Designing an antibody Fv against a DUF2171 domain-containing protein

Target, from the Terrabacteria group: MFDDETPVAWQAVPRHAPVVASDGTEIGTAESILGDEAEDIFHGVAVKLSDDGKTVEIAAARIKKMTKQHIVTDLTPDDAKVLPLYRAS

Starting Fv, numbered sequentially along each chain: VH: EVQLVESGGGLVQPGGSLRLSCVASGFTFSNYEMNWVRQAPGKGLEWLSYINPEGTRIYYADSVKGRFTISRDNAKNSMYLQMNSLRAEDTAVYYCVREDLLKDRRINTWHMASWGQGTLVTVSS VL: DIVMTQSPLSLPVTPGEPASISCRSSQSLLSDIGNELDWYLQKPGQSPQLLIYLVSNRFSGVPDRFSGSGSGTDFTLKISRVEAEDVGVYYCMQQLGDPTFGQGTRLEIK

The predicted pose of the binder on its target:
């Protein structure tokens, strides 16, 4: 999926990158990247869901690929509905 | 060191066209989203356009939509602004701006942190 | 568009004294990630430079005499002791929507 797009590390993900489910359905957009540059640790993405506007956290373990254009997850569209709400702290 | 150098500014008549260029160095240009921002003489700042790293997601301010076209050529480390149907109110210094991913605690968000020196466009009869 | 309104527009300051600049938005800037408000300084003859992002985070190289505060629609930039190099025009900017800037506050040494 999106194999013709250039893969990137989490530090190069662009603002509001579309986040897609395992079937390619857009489930939301990236609102922030969770991580620590100094420790080179990627924790996940805060995603604003398209269907209800809530912001959820998608853990790094669920993110299969990041490109210059997309964040690809292993989530189904139904999985996105039960993700934990994003907490700043 | 990050450098952004704008060029292509000059004097043009109303209704005319002009193409601005921004050449980047000191970083991997193809990994960064970019913006154009302008400043009329003695006035404030106005955001104009955004382009993602692949050039596939593009946004425009309403004031320039339909007249200006942003593009990029990653092989040349360059971004462009094609300006058509120019008006006197388009007279400004035009800045090329890189978005940086900046940390606040555990979150990282995008901010316009790296600015070129600007190129002056004058639209006058 | 979200309208950003700064006050004062002109701010003469004696060196060593504090300065305070107000920025108000036409709607709340609070999102789930925080208040989407940044501050810029444009020194005479220079390009704008980022000072403060997300209300209160100092950008790299910005002295600790600069601080930002506020929430919702009301934001403040403070300089605890103004120095000569602080002269210029200060802009607030929101990016909750398409980016928009305040009209600027010109800080001058008196």
């Amino acid at each position: 999926m999106f194999d013709d797009e250039t893969p990137v590390a989490w530090q190069a993900v662009p603002r509001h990158a579309p986040v897609v489910a395992s079937d390619g359905t857009e489930i939301g957009t990236a609102e922030s990247i969770l991580g620590d540059e100094a420790e080179d640790i990627f924790h996940g993405v805060a995603v604003k869901l398209s269907d209800d506007g809530k912001t959820v956290e998608i853990a790094a373990a669920r993110i299969k690929k990041m490109t210059k254009q997309h964040i690809v997850t292993d989530l189904t569209p139904d999985d996105a509905k039960v993700l934990p709400l994003y907490r700043a702290s | 060191e990050v450098q952004l150098v704008e060029s292509g500014g000059g004097l043009v008549q109303p209704g005319g066209s002009l193409r601005l260029s921004c050449v980047a160095s000191g970083f991997t240009f193809s990994n960064y989203e970019m913006n154009w921002v302008r400043q009329a003489p003695g006035k404030g700042l106005e955001w104009l356009s955004y382009i993602n790293p692949e050039g596939t997601r593009i946004y425009y301010a309403d004031s320039v939509k339909g007249r200006f076209t942003i593009s990029r050529d990653n092989a040349k480390n360059s971004m462009y602004l094609q300006m058509n149907s120019l008006r006197a109110e388009d007279t400004a210094v035009y800045y090329c701006v890189r978005e940086d991913l900046l940390k606040d605690r555990r979150i990282n968000t995008w901010h316009m942190a790296s600015w070129g020196q600007g190129t002056l466009v004058t639209v006058s009869s | 568009d979200i309208v950003m309104t700064q006050s004062p527009l002109s701010l003469p300051v004696t060196p060593g004294e504090p300065a305070s600049i107000s920025c108000r938005s036409s709607q709340s800037l609070l999102s789930d990630i925080g208040n989407e408000l940044d501050w810029y300084l444009q020194k005479p003859g220079q390009s704008p430079q980022l000072l403060i992002y997300l209300v209160s985070n100092r950008f790299s190289g910005v002295p600790d005499r600069f601080s930002g505060s506020g929430s919702g629609t009301d934001f403040t930039l403070k300089i605890s002791r103004v120095e000569a190099e602080d002269v210029g025009v200060y802009y607030c900017m929101q990016q909750l929507g398409d980016p928009t800037f305040g009209q600027g506050t010109r800080l001058e040494i008196k």

All structures and binding outcomes here are computed predictions, not measurements.

1. Would heavy K103S strengthen the predicted grip on the target? Result: Yes, greatly, and it becomes the working design. In CDR-H3, lysine forms a salt bridge with target D36, whereas serine only grazes target E37. The contacts do not explain the gain, though the loop may settle more easily without a long, charged side chain.

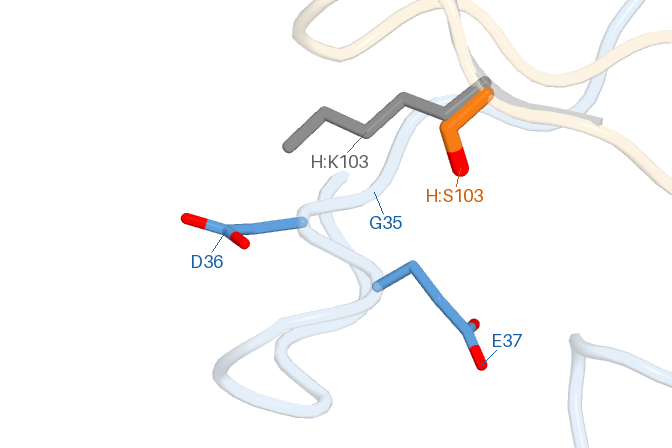
Heavy K103S near target D36 and E37, with the old side chain gray, the new one orange and target residues blue. Each close-up shows one of several predicted models, with close polar atoms joined by dashes; the text goes by what most predictions agree on, which may be fewer bonds.

2. Is predicted binding better after heavy E54Q/R57K? Result: No, it is worse. In CDR-H2, Q54 lies against target K68 and Q69 just as glutamate does. Position 57 trades packing on target P18 for a hydrogen bond to the target H16 backbone, and heavy W110 loses touch with target E31. Either change could be responsible.

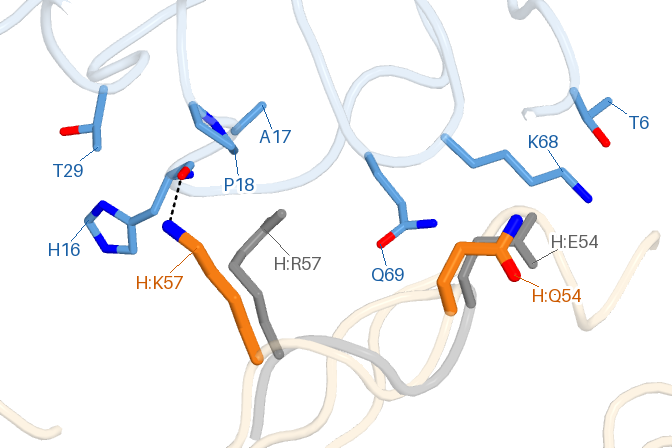
Heavy E54Q/R57K with target H16, P18, K68 and Q69.

3. Is predicted binding lost with heavy R57Y? Result: Yes, it declines. Tyrosine rests on target P18 as arginine does, so the contacts offer little explanation. Arginine's charge or flexible reach may matter here.

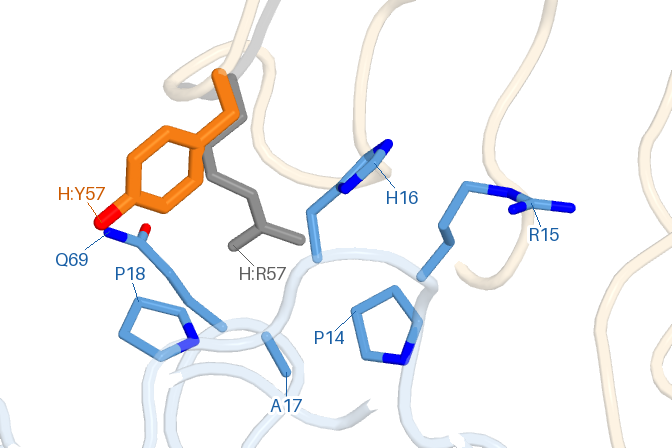
Heavy R57Y beside target R15, H16 and P18.

4. Would heavy I107L tighten the modelled grip? Result: No, it stays roughly where it was, and the change is not kept. This CDR-H3 side chain moves from target Y86 and A88 to target S32, while light D32 gains a hydrogen bond to the target T55 backbone. The two similar hydrophobic residues appear to offer equivalent fits.

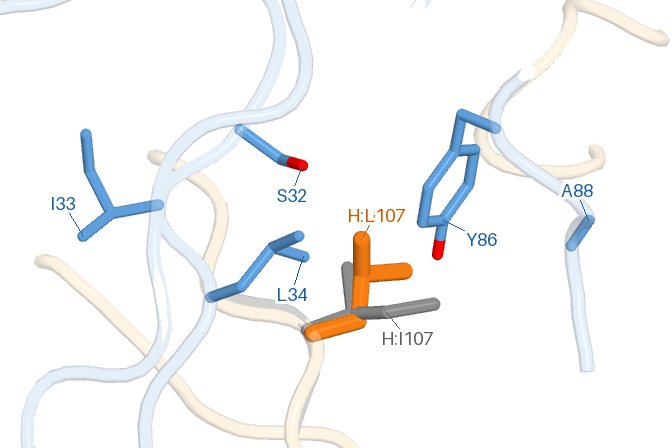
Heavy I107L among target S32, Y86 and A88.

5. Is binding expected to be better after heavy S30N/I107P? Result: No, it is far worse. In CDR-H1, N30 retains both hydrogen bonds to target K68. P107 gives up packing on target Y86 and A88, and nearby heavy T109 and W110 lose contacts with target S32 and E31, respectively. Proline's constrained backbone may distort the loop, although this pair does not isolate it.

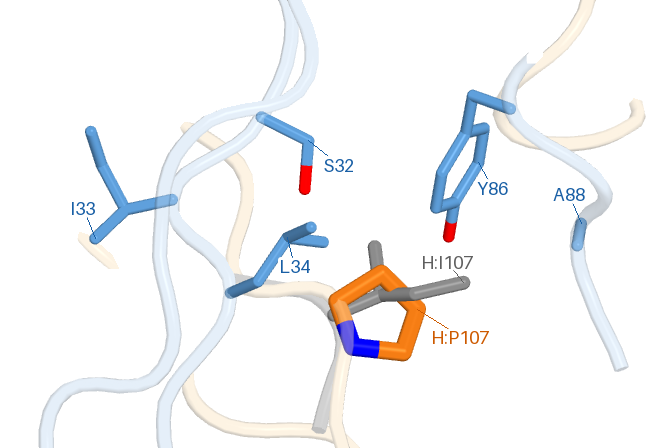
Heavy I107P with target S32, L34, Y86 and A88.

6. Is modelled binding lost with heavy R105N and light D32L? Result: Yes, it falls. Heavy position 105 only brushes target G35 in either form. In CDR-L1, leucine gives up aspartate's hydrogen bond to target T55, packs against target T55, V56 and Y86, and adds a backbone bond to target A88. Farther away, heavy S30 loses its bonds to target K68. The added packing may not repay the polar losses, but the two changes cannot be separated.

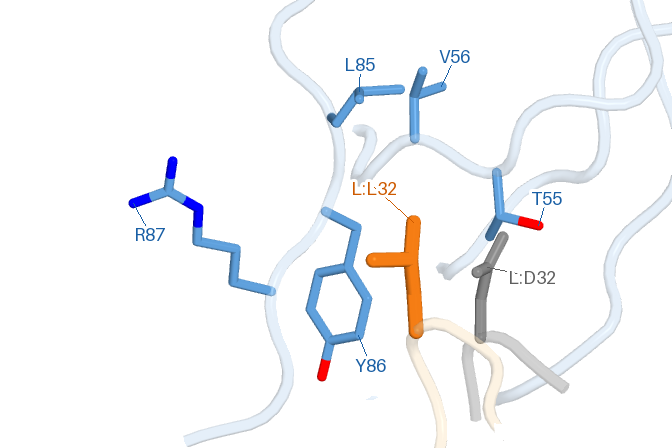
Light D32L beside target T55, V56 and Y86.

7. Would heavy E33D/I107L strengthen the predicted grip? Result: Yes, and both changes enter the working design. In CDR-H1, D33 keeps glutamate's packing on target P14 and R15 and its hydrogen bond to the R15 backbone. L107 again shifts to target S32. Since I107L alone is neutral in round 4, the gain probably comes from E33D or the combination. The shorter acid may hold the same contacts with less flexibility to lose.

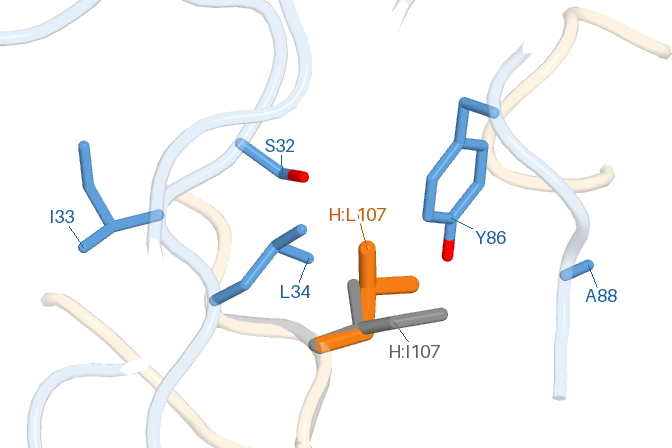
Heavy I107L with target S32, Y86 and A88.

8. Is computed binding better after heavy E54D/R106H? Result: No, it is about the same, so neither change is kept. D54 leaves target K68 but hydrogen-bonds to target Q69. In CDR-H3, H106 preserves the backbone bond to target G35 and exchanges a salt bridge with target E57 for a hydrogen bond to target H43 and packing on target G35 and D36. Gains and losses may cancel.

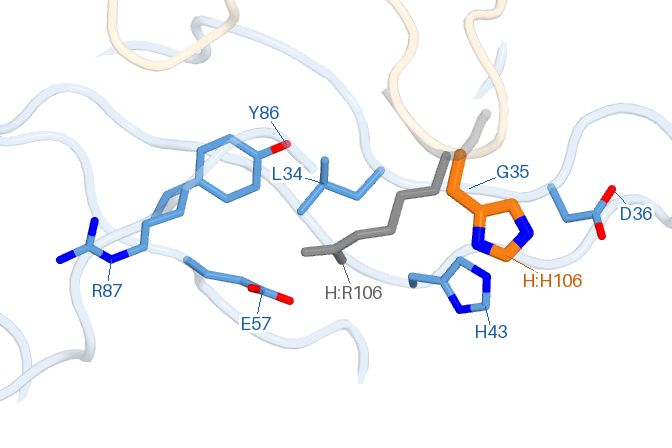
Heavy R106H among target G35, D36, H43 and E57.

9. Is predicted binding lost with heavy P53W and light Q95E? Result: Yes, it weakens. Tryptophan extends this CDR-H2 contact from target P14 to target K68 and Q69, while E95 in CDR-L3 turns a marginal contact with target R15 into a salt bridge. However, heavy S30, N31 and D33 each lose a contact. The bulky ring may displace CDR-H1, or the new acid may be costly near heavy D33 and E99, which already engage target R15.

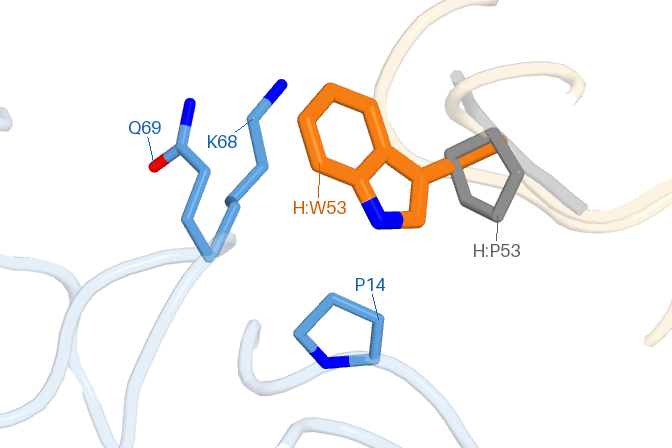
Heavy P53W near target P14, K68 and Q69, with the old binder laid onto the new pose.

10. Would heavy N108L improve the modelled grip? Result: No, it weakens it. In CDR-H3, the asparagine side chain hydrogen-bonds to the backbone of target I33 and G35. Leucine keeps the main-chain bond to target I33 and spreads onto target W10, L34, G35 and E37, but its side chain cannot form hydrogen bonds. Covering backbone polar groups without giving them a partner is a likely cost.

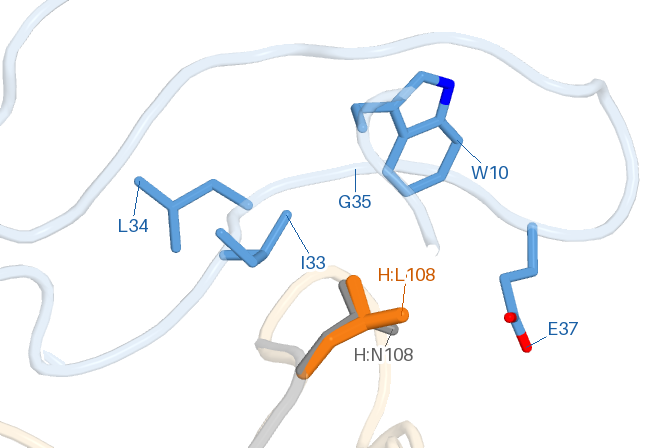
Heavy N108L among target W10, I33, L34, G35 and E37.

11. Is predicted binding better after heavy N31S/E54L? Result: Better, yes, and both changes join the working design. In CDR-H1, S31 relinquishes asparagine's packing on target A12 and hydrogen bond to target K68. L54 still lies against target K68 and Q69, and heavy N52 gains a hydrogen bond to that glutamine. Leucine may suit the hydrocarbon stems of those target side chains, but neither change is tested alone.

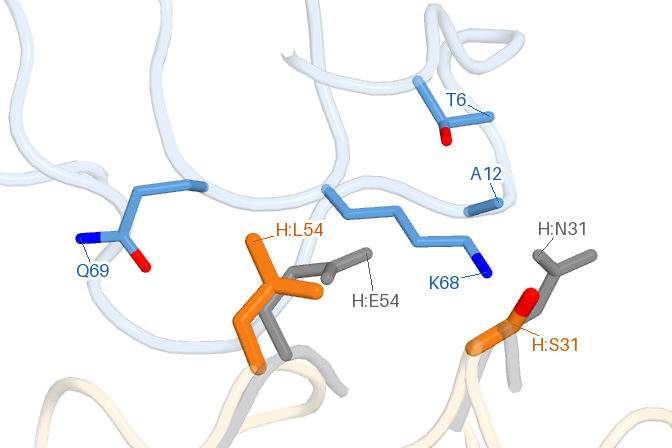
Heavy N31S/E54L with target A12, K68 and Q69.

12. Is computed binding lost with heavy N108I? Result: Yes, it declines. Isoleucine packs on target W10, I33 and G35, and its backbone adds a bond to target S32. Like leucine in round 10, it forfeits asparagine's side-chain bonds to the target I33 and G35 backbone. A second hydrophobic shape with the same outcome suggests that the amide matters.

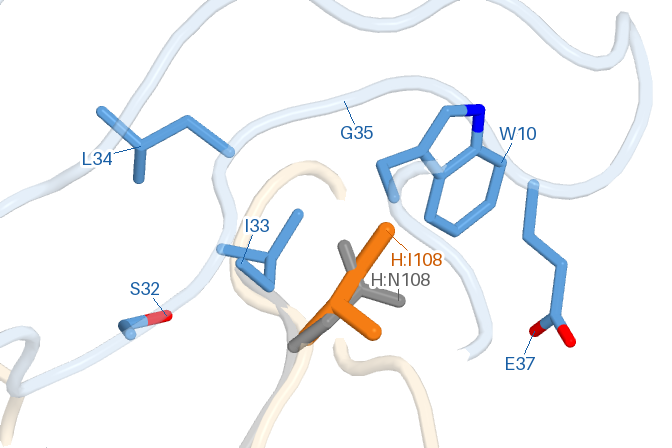
Heavy N108I among target W10, S32, I33 and G35.

13. Would heavy R57Y/N108I strengthen the expected grip? Result: No, it loosens it. Y57 packs on target P18 and Q69 but lacks the hydrogen bond that arginine now makes to the target R15 backbone. I108 again trades polar bonds for packing. Each change is unfavorable alone, in rounds 3 and 12, and pairing them brings no rescue.

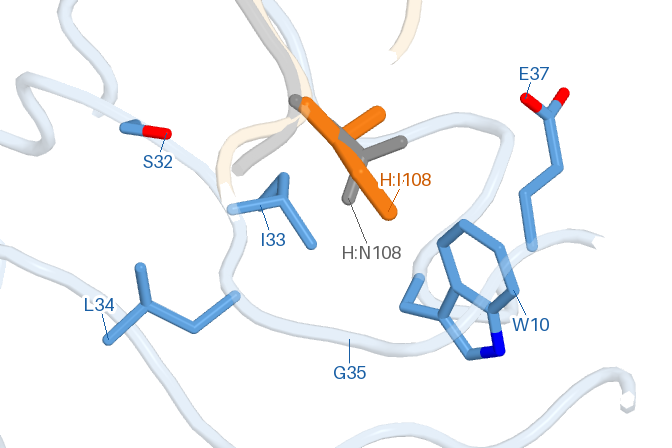
Heavy N108I beside target W10, I33 and G35.

14. Is predicted binding better after heavy N108L/W110D? Result: No, it is far worse, and the complex is too uncertain for new contacts to be read. Besides removing the N108 amide, the pair removes a CDR-H3 tryptophan that hydrogen-bonds to the target V13 backbone and contacts target P14, R15, E31, S32 and I33. A small acid is unlikely to fill that space. N108L alone costs less in an earlier design, which suggests that W110D adds to the loss.

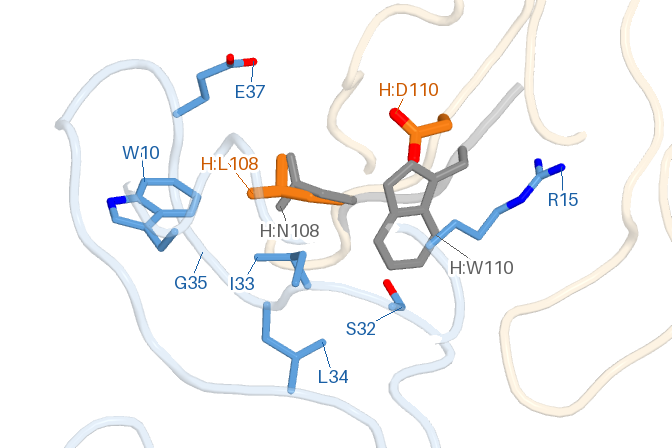
Heavy N108L/W110D with target W10, R15, S32, I33 and G35.

15. Is modelled binding lost with heavy R106F/L107F? Result: Yes, it drops. F106 keeps the backbone bond to target G35 and touches target D36, but loses the target E57 salt bridge and H43 contact. Position 107 moves from target S32 to A88. Unlike histidine in round 8, phenylalanine offers no replacement polar bond, which may contribute, as may the extra bulk at 107.

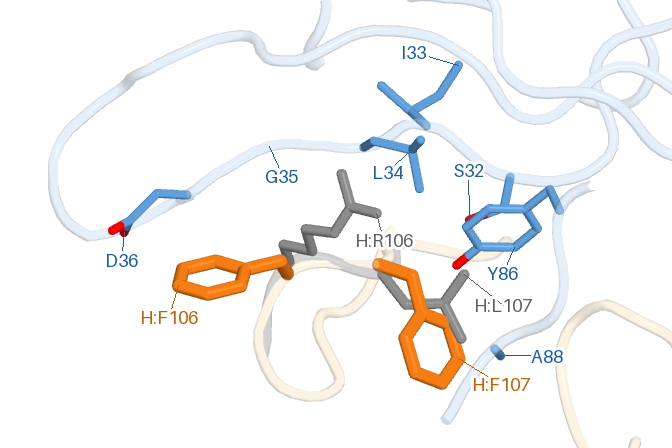
Heavy R106F/L107F among target S32, G35, D36 and A88.

The best design is that of round 11, carrying heavy N31S/E33D/E54L/K103S/I107L and the original light chain. It is predicted to bind far better than the start, with a confidently modelled interface.

Final sequence: VH: EVQLVESGGGLVQPGGSLRLSCVASGFTFSSYDMNWVRQAPGKGLEWLSYINPLGTRIYYADSVKGRFTISRDNAKNSMYLQMNSLRAEDTAVYYCVREDLLSDRRLNTWHMASWGQGTLVTVSS VL: DIVMTQSPLSLPVTPGEPASISCRSSQSLLSDIGNELDWYLQKPGQSPQLLIYLVSNRFSGVPDRFSGSGSGTDFTLKISRVEAEDVGVYYCMQQLGDPTFGQGTRLEIK

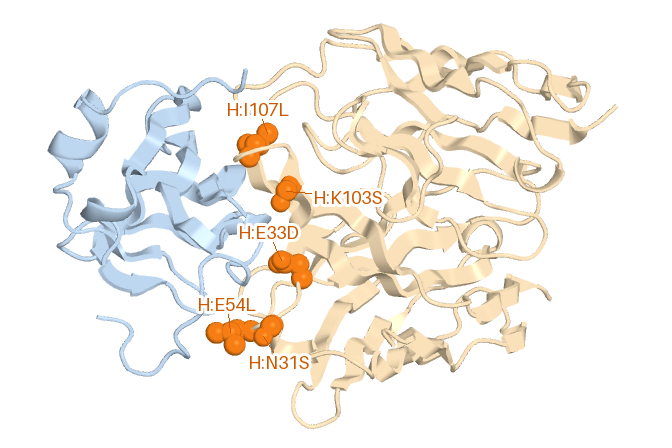
The final complex, with the target pale blue, the binder pale orange and side chains that differ from the start as orange spheres.

The predictions favor a CDR-H3 that pairs with the target backbone from I33 to G35. This calls for asparagine at heavy 108, with tryptophan at heavy 110 covering the patch from target P14 and R15 to E31, S32 and I33. Heavy 103 does better as serine than lysine, 107 accepts leucine or isoleucine, and 106 appears to need a polar group that reaches target E57 or H43.

Around target R15, the favored design places acids at heavy 33 and 99 and arginine at heavy 57. At target K68 and Q69, it combines hydrogen bonds from heavy S30, N52 and T56 with packing from heavy L54, while light D32 bonds to target T55 and R87. Several of these roles rest on contacts or paired changes alone.

The predictions argue against leucine or isoleucine at heavy 108 and tyrosine at heavy 57. Proline at heavy 107, aspartate at heavy 110 and large rings at heavy 53 or 107 are also suspect, though each is tried only in a pair. On this target, extra packing repeatedly fails to improve predicted binding when it comes at the price of well-placed hydrogen bonds.